# Minibinder design against a dsDNA nuclease domain-containing protein from Aeromonas salmonicida

Target sequence: MESNDSGGVAAKHGFLFQDCVAAYHVTRMLRDKTIRSIRCEVTDDIDILSDGCIDFVQVKSTEKTRWNISDIANDSKGVNNKKIPCSSILHKSMQCESGAGLSRRYLIVTEDKVNKTLEYLTVSPTARVGKLGRQELIDDLNKRTKNYQTLSGVSVADWVDAATWKVFVVFN

Starting minibinder: MPAIKVKAKTRKDKNGKDKYATEITLSDDFSTGDAESIKEFVKLFELILYGRRSEEYKKKLKKIFLKFVNEALSE

The two are predicted to dock like this:
Amino acid sequence: MESNDSGGVAAKHGFLFQDCVAAYHVTRMLRDKTIRSIRCEVTDDIDILSDGCIDFVQVKSTEKTRWNISDIANDSKGVNNKKIPCSSILHKSMQCESGAGLSRRYLIVTEDKVNKTLEYLTVSPTARVGKLGRQELIDDLNKRTKNYQTLSGVSVADWVDAATWKVFVVFN
Amino acid sequence: MPAIKVKAKTRKDKNGKDKYATEITLSDDFSTGDAESIKEFVKLFELILYGRRSEEYKKKLKKIFLKFVNEALSE
């Protein structure tokens, strides 16, 4: 049946932001006919299926003033304050799998800006030719994740080249 | 067959918690010039949120959704 929305104030804000992001991408379908479907809460927070492509969208609504590389690479802690292996935002994003024949892209959507360590991701992949910071970002993420690679063979380098970070301002 | 298909179901996430999963598909026949198609698209918003939120929350989100719809239609 339906999920129960009984969380506190912070949880309710997070649901509103994610729903706004979903609503935005659904309205993109009005202009962009290459978008075939939008899925919510199937593989990633939002999946955007287009001709030959799937975009896996993670929506993060935290009360951070700026996002940094450790925020995406560090594993989450469980109820006993013990790290849950491979549970970081980066790992969860890399682990999103598509069916055969679909190119994979990754999108991280946040309310707040990134710091310098993540700025490379805010540049559209098509505008990255000649931009500095690619190898530094890949090296740092590999160090933090001990050269993690998914079972399907997605590397950190593959993820970085297919990932975009968007700061989405809904509330003024 | 309507120009907009919506599928919705409850499923388990990796932690065993219930999630409301939706999929919205727009057919090639959908037209922004057709007033009935736009009305149907706006109703889509309610199906995304079915059973999840208070009426106050839904009112706030609907206002934002309609803003996005108007922006998408105006270029």

All structures and binding effects described here were predicted, not measured.

## 1. T10V, F30Y, V69W

This mutant was flagged for a predicted affinity loss, so the starting sequence remained the working design. Binder position 10 had no steady contact either way, and Tyr30 kept phenylalanine's packing on target Leu30. Trp69 additionally reached target Thr27, but binder Phe41 lost Thr27 and Ala72 lost Leu30. The bulky indole may have displaced its neighbours, though no replacement was isolated.

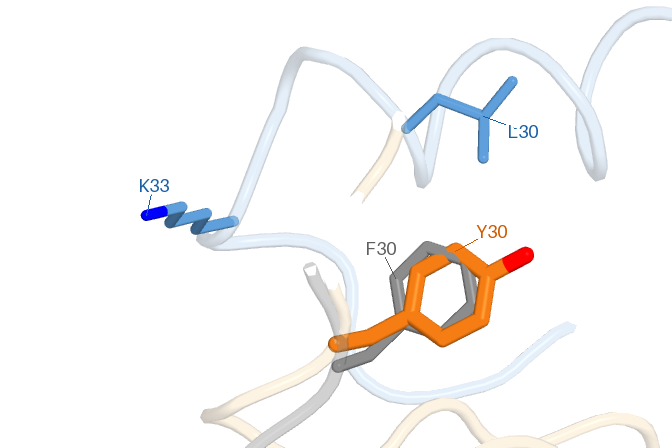
F30Y near target Leu30 and Lys33, with the old side chain gray, the new one orange and target residues blue. Here and below, any dashes link polar atoms that lie close in one sampled model; only those that persist from model to model count as bonds in the text.

## 2. R53W

Against the target, the R53W mutant was predicted to perform on par with the working design, and was not kept. The binder's loop arginine had formed salt bridges with target Asp5 and Asp19, whereas tryptophan found no steady partner. Those charge pairs apparently contributed little net benefit.

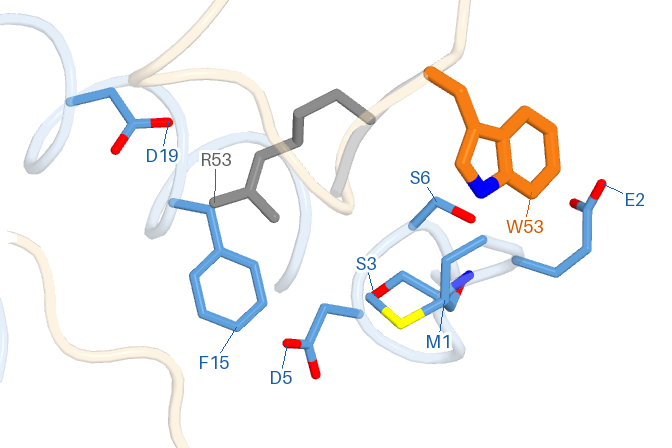
R53W with nearby target residues, including Asp5, Phe15 and Asp19.

## 3. T32V

T32V seemed binding-neutral in the prediction, and the working design stayed unchanged. Threonine and valine, similar in size and branching, both packed against target Leu30 from this binder loop, suggesting that the hydroxyl was dispensable.

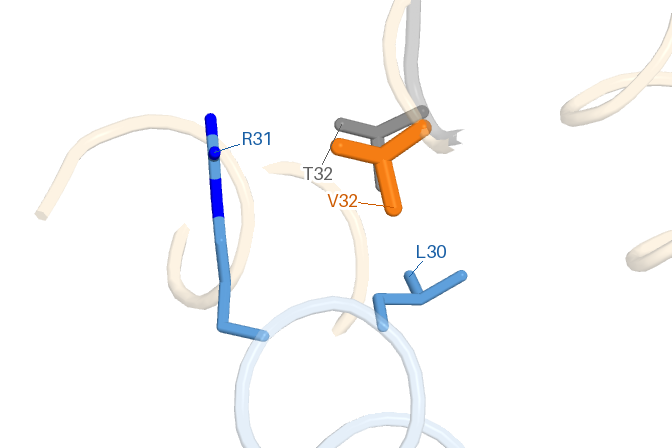
T32V beside target Leu30 and Arg31.

## 4. R11K, F30Q, F65W

The predicted consequence of these replacements was greatly weakened binding, and they were dropped. In the binder's first strand, Arg11 had hydrogen-bonded to the backbone of target Glu41 and Val42, which lysine only grazed. Gln30 gave up target Leu30, as did binder Thr32 and Ala72. In the second helix, Trp65 kept target Ala23 but lost Thr27. Any of these changes could have contributed.

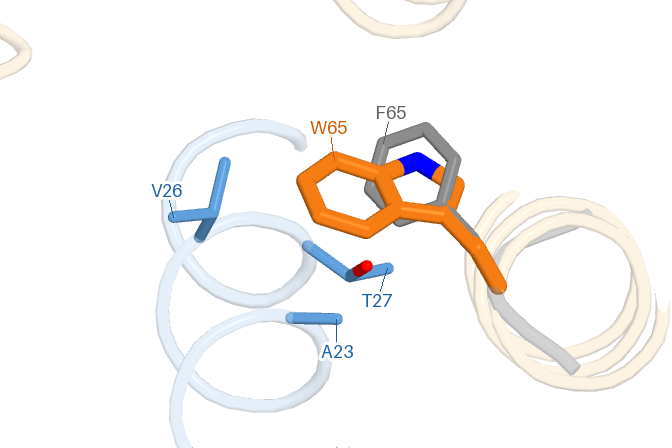
F65W facing target Ala23, Val26 and Thr27.

## 5. F30E

Evaluated alone, F30E was predicted to bind far more weakly than the working design and was discarded. The binder's loop phenylalanine had rested on target Leu30, but glutamate made no steady contact. Binder Ala72 also lost Leu30, and Arg11 lost its hydrogen bond to target Glu41. A carboxylate suits a leucine surface poorly, so the ring probably supported a hydrophobic cluster there.

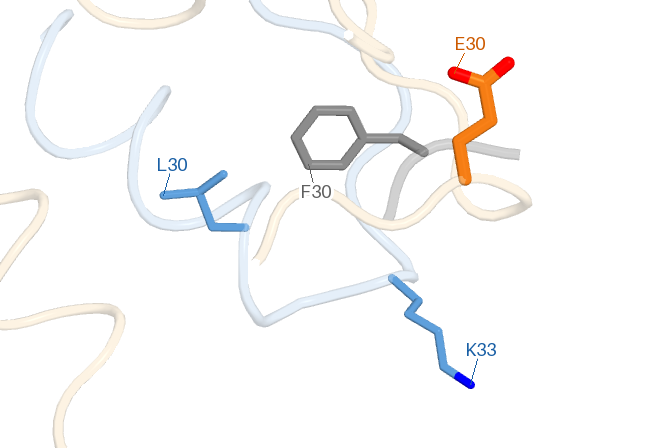
F30E near target Leu30 and Lys33.

## 6. E23I, R52Y, Y57V

This combination was flagged for a predicted affinity loss and set aside. On the binder's second strand, Ile23 touched target Arg39 and Val42 but could not reproduce glutamate's hydrogen bond to Ser37. Loop position 52 stayed marginal. Binder Tyr57 had packed on target Leu16 and hydrogen-bonded to Asp19 and the Phe15 and Leu16 backbone; the short, nonpolar valine did none of this. The lost hydrogen bonds were a plausible cause.

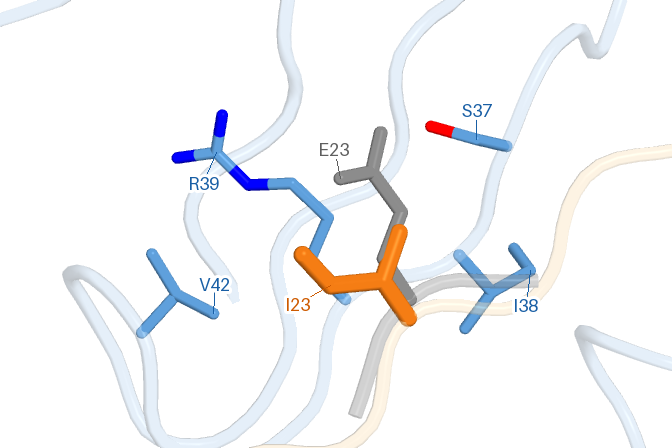
E23I beside target Ser37, Ile38, Arg39 and Val42.

## 7. F68M

The F68M mutant was predicted to outperform the working design, and took its place. From the binder's second helix, methionine kept the packing on target Ala23, Tyr24 and Thr27 while releasing Phe168. Binder Tyr57 gained packing on target Asp19 and Phe65 on Val26, although Leu61 lost Cys20 and Ile64 lost Val170. The flexible chain may have let the helices settle together better.

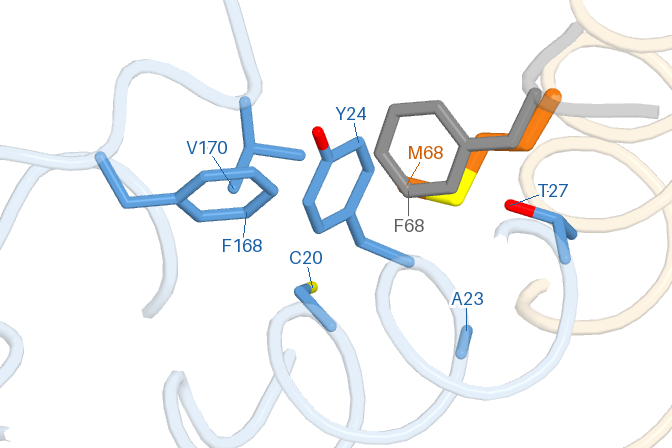
F68M among target residues including Ala23, Tyr24, Thr27 and Phe168.

## 8. I38V, M68I, E75R

These replacements seemed to hurt binding severely in the prediction and were not retained. Binder Val38 lost isoleucine's slight touch on target Leu30. Ile68 kept only target Thr27, perhaps because its branched chain lacked the reach of methionine or phenylalanine. At the binder's C-terminus, Arg75 removed a salt bridge with target Arg31 and put a like charge nearby. Their separate costs were unresolved.

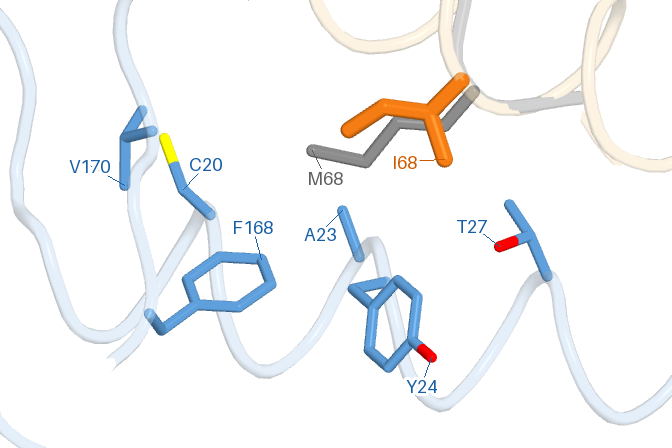
M68I near target Ala23, Tyr24 and Thr27.

## 9. S27Y, F30Y, F65L

The predicted consequence was much weaker binding, leaving the working design unchanged. Binder position 27 still had no steady partner, while Tyr30 held target Leu30 and added a backbone hydrogen bond to Lys33. Leu65 retained target Ala23 but not Val26 or Thr27, and binder Met68 and Val69 lost Thr27 and Leu30, respectively. Looser helix packing may have outweighed the new bond.

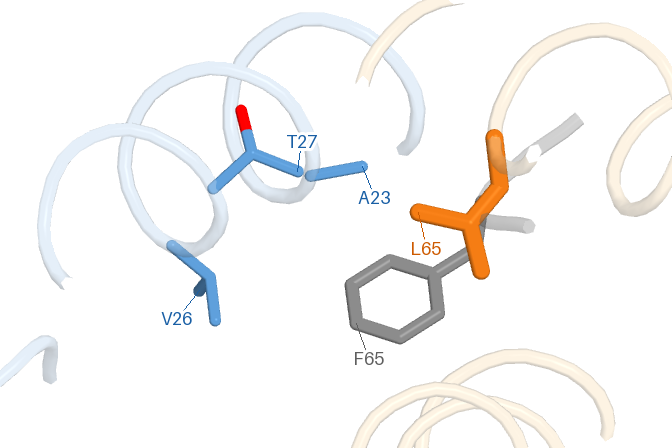
F65L opposite target Ala23, Val26 and Thr27.

## 10. L26I, F45L, I48V

On evaluation, this mutant was expected to bind far more weakly than the working design and went no further. Binder Ile26 still touched target Met29 but lost the backbone pairing with Arg36. In the first helix, Leu45 gained target Val26, while the shorter Val48 lost Cys40. Binder Phe65 also left Val26 and Thr27. Together, these conservative replacements may have disturbed the fit across strand and helices.

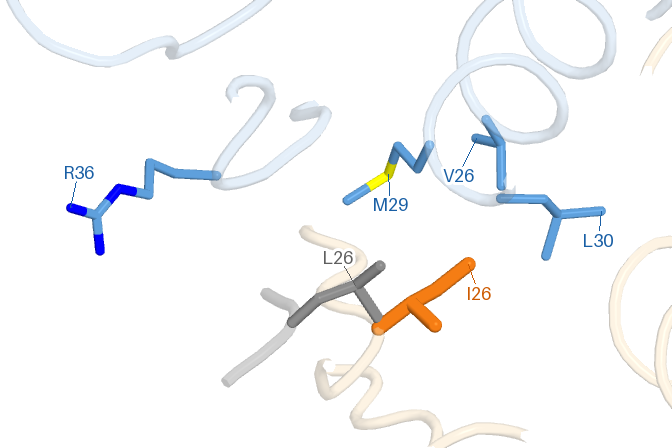
L26I near target Val26, Met29, Leu30 and Arg36.

## 11. L26K, R52L, E75D

These replacements were flagged for a large predicted affinity loss and rejected. Binder Lys26 kept leucine's contacts and added hydrogen bonds to the backbone of target Met29, Asp32 and Ile35. However, Leu52 traded a salt bridge with target Asp19 for simple packing, and the shorter Asp75 lost the one with Arg31. Those losses, or partial burial of the lysine's charge, could explain the outcome.

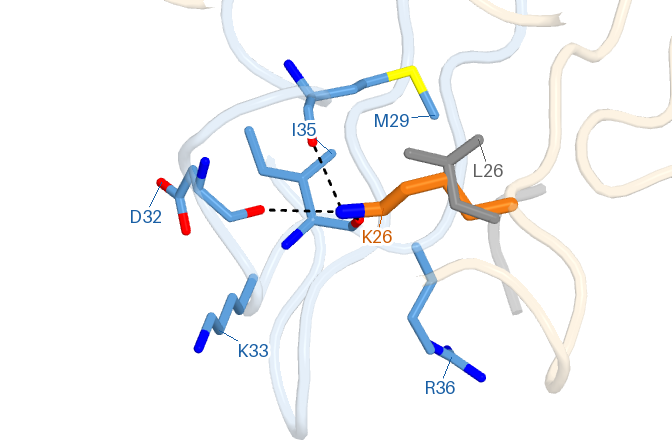
L26K near target Met29, Asp32, Ile35 and Arg36.

## 12. E23K

Against the target, E23K was predicted to perform worse than the working design, so glutamate stayed. Binder Lys23 retained packing on target Arg39 and added Ser37. Contacts alone did not explain the loss, but exchanging a negative charge for a positive one beside arginine was probably unfavorable.

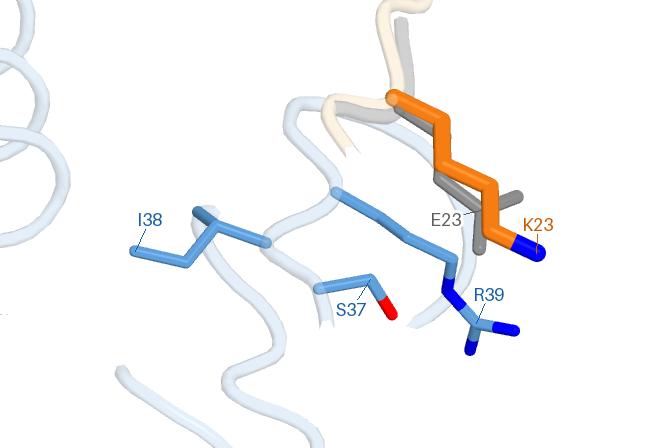
E23K alongside target Ser37, Ile38 and Arg39.

## 13. T22L

T22L seemed to hurt predicted binding and was not carried forward. The binder's backbone pairing with target Cys40 survived, although binder Phe65 lost target Val26. The contacts offered no clear explanation; threonine's greater preference for strands may have mattered.

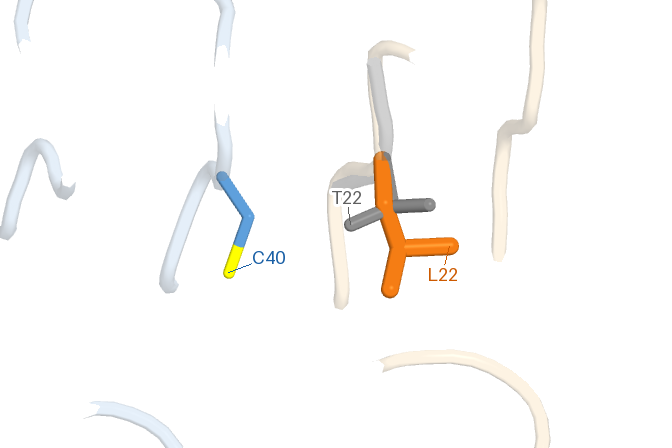
T22L next to target Cys40.

## 14. K19V, I24M, A72R

The predicted consequence was strengthened binding, and this mutant became the working design. Binder Val19 gave up lysine's salt bridge with target Glu41. Met24 kept the backbone pairing with target Ile38 but lost Val26. Late in the second helix, Arg72 extended alanine's packing on target Leu30 to Arg28 and Arg31, and its backbone and that of binder Leu73 hydrogen-bonded to Arg31. This broader coverage was a plausible source of the gain, but A72R was never tested alone.

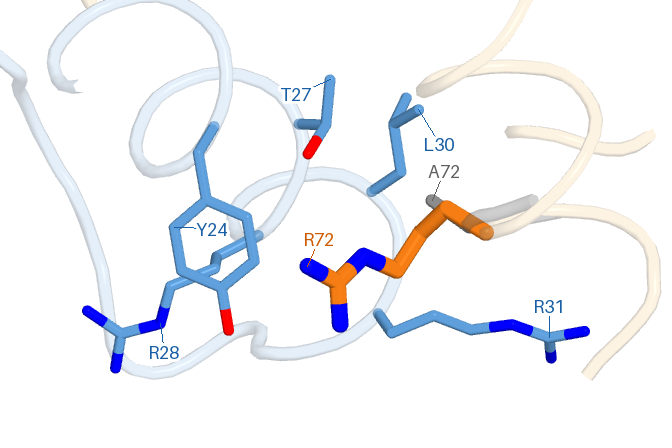
A72R near target Thr27, Arg28, Leu30 and Arg31.

## 15. F45R

Once evaluated, F45R was predicted to bind more weakly than the working design and was dropped. From the binder's first helix, phenylalanine had packed on target Ala23 and Val26, whereas arginine made no steady contact. Binder Leu73 also lost target Leu30. The nonpolar patch probably offered nothing to compensate a charge.

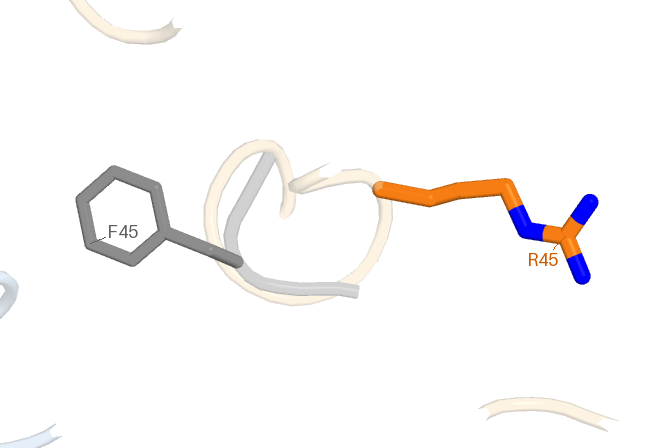
F45R with the old binder overlaid on the new pose and no target residue close enough to draw.

## 16. R11V, M24V, I48L

This mutant was flagged for a predicted affinity loss and was not adopted. Binder Val11 exchanged the hydrogen bond to target Glu41 for packing on Arg39. Val24 gained target Met29, Leu48 gained Val26 and Cys40, and binder Lys14 formed a salt bridge with target Asp45. However, binder Thr25 and Leu26 lost hydrogen bonds to target Ser37 and Arg36, and binder Lys9 approached the like-charged Arg39. Poorer strand pairing may have outweighed the additions.

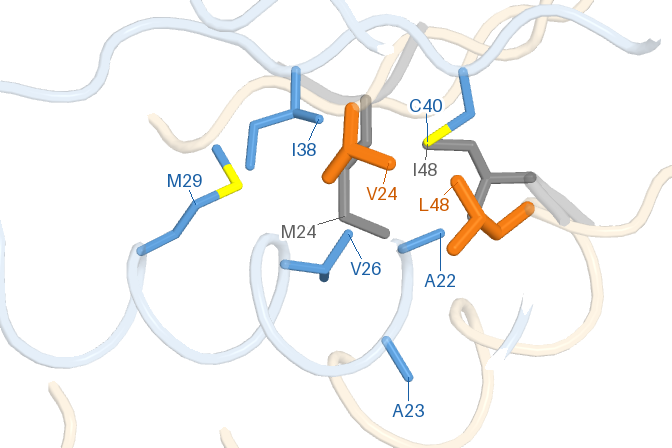
M24V and I48L near target Val26, Met29, Ile38 and Cys40.

## Final design and target preferences

The best design carried K19V, I24M, F68M and A72R. It had a confidently modelled interface and was predicted to bind better than the start.

Final sequence: MPAIKVKAKTRKDKNGKDVYATEMTLSDDFSTGDAESIKEFVKLFELILYGRRSEEYKKKLKKIFLKMVNERLSE

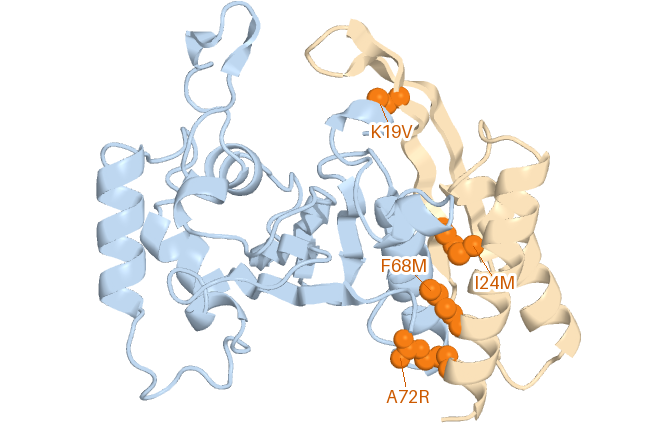
The final complex, with the target pale blue, the binder pale orange and side chains changed from the start as orange spheres.

The predictions favored hydrophobic coverage of the target helix from Ala23 to Leu30. Binder positions 30, 45 and 65 were best left as phenylalanine, and position 68 preferred methionine. Arg72 extended this surface, although its evidence was shared with Val19 and Met24. Position 32 accepted threonine or valine.

The models also favored pairing the backbone of binder residues 22, 24 and 26 with target Cys40, Ile38 and Arg36, with threonine at 22 and glutamate at 23. Binder Arg11, Tyr57 and Glu75 appeared worth keeping for polar contacts, though they were only replaced in combinations. Arg53's salt bridges seemed expendable.

The clearest things to avoid, according to the predictions, were glutamate at binder position 30, arginine at 45, lysine at 23 and leucine at 22. Added contacts did not ensure better predicted binding when helix packing or strand pairing was lost elsewhere.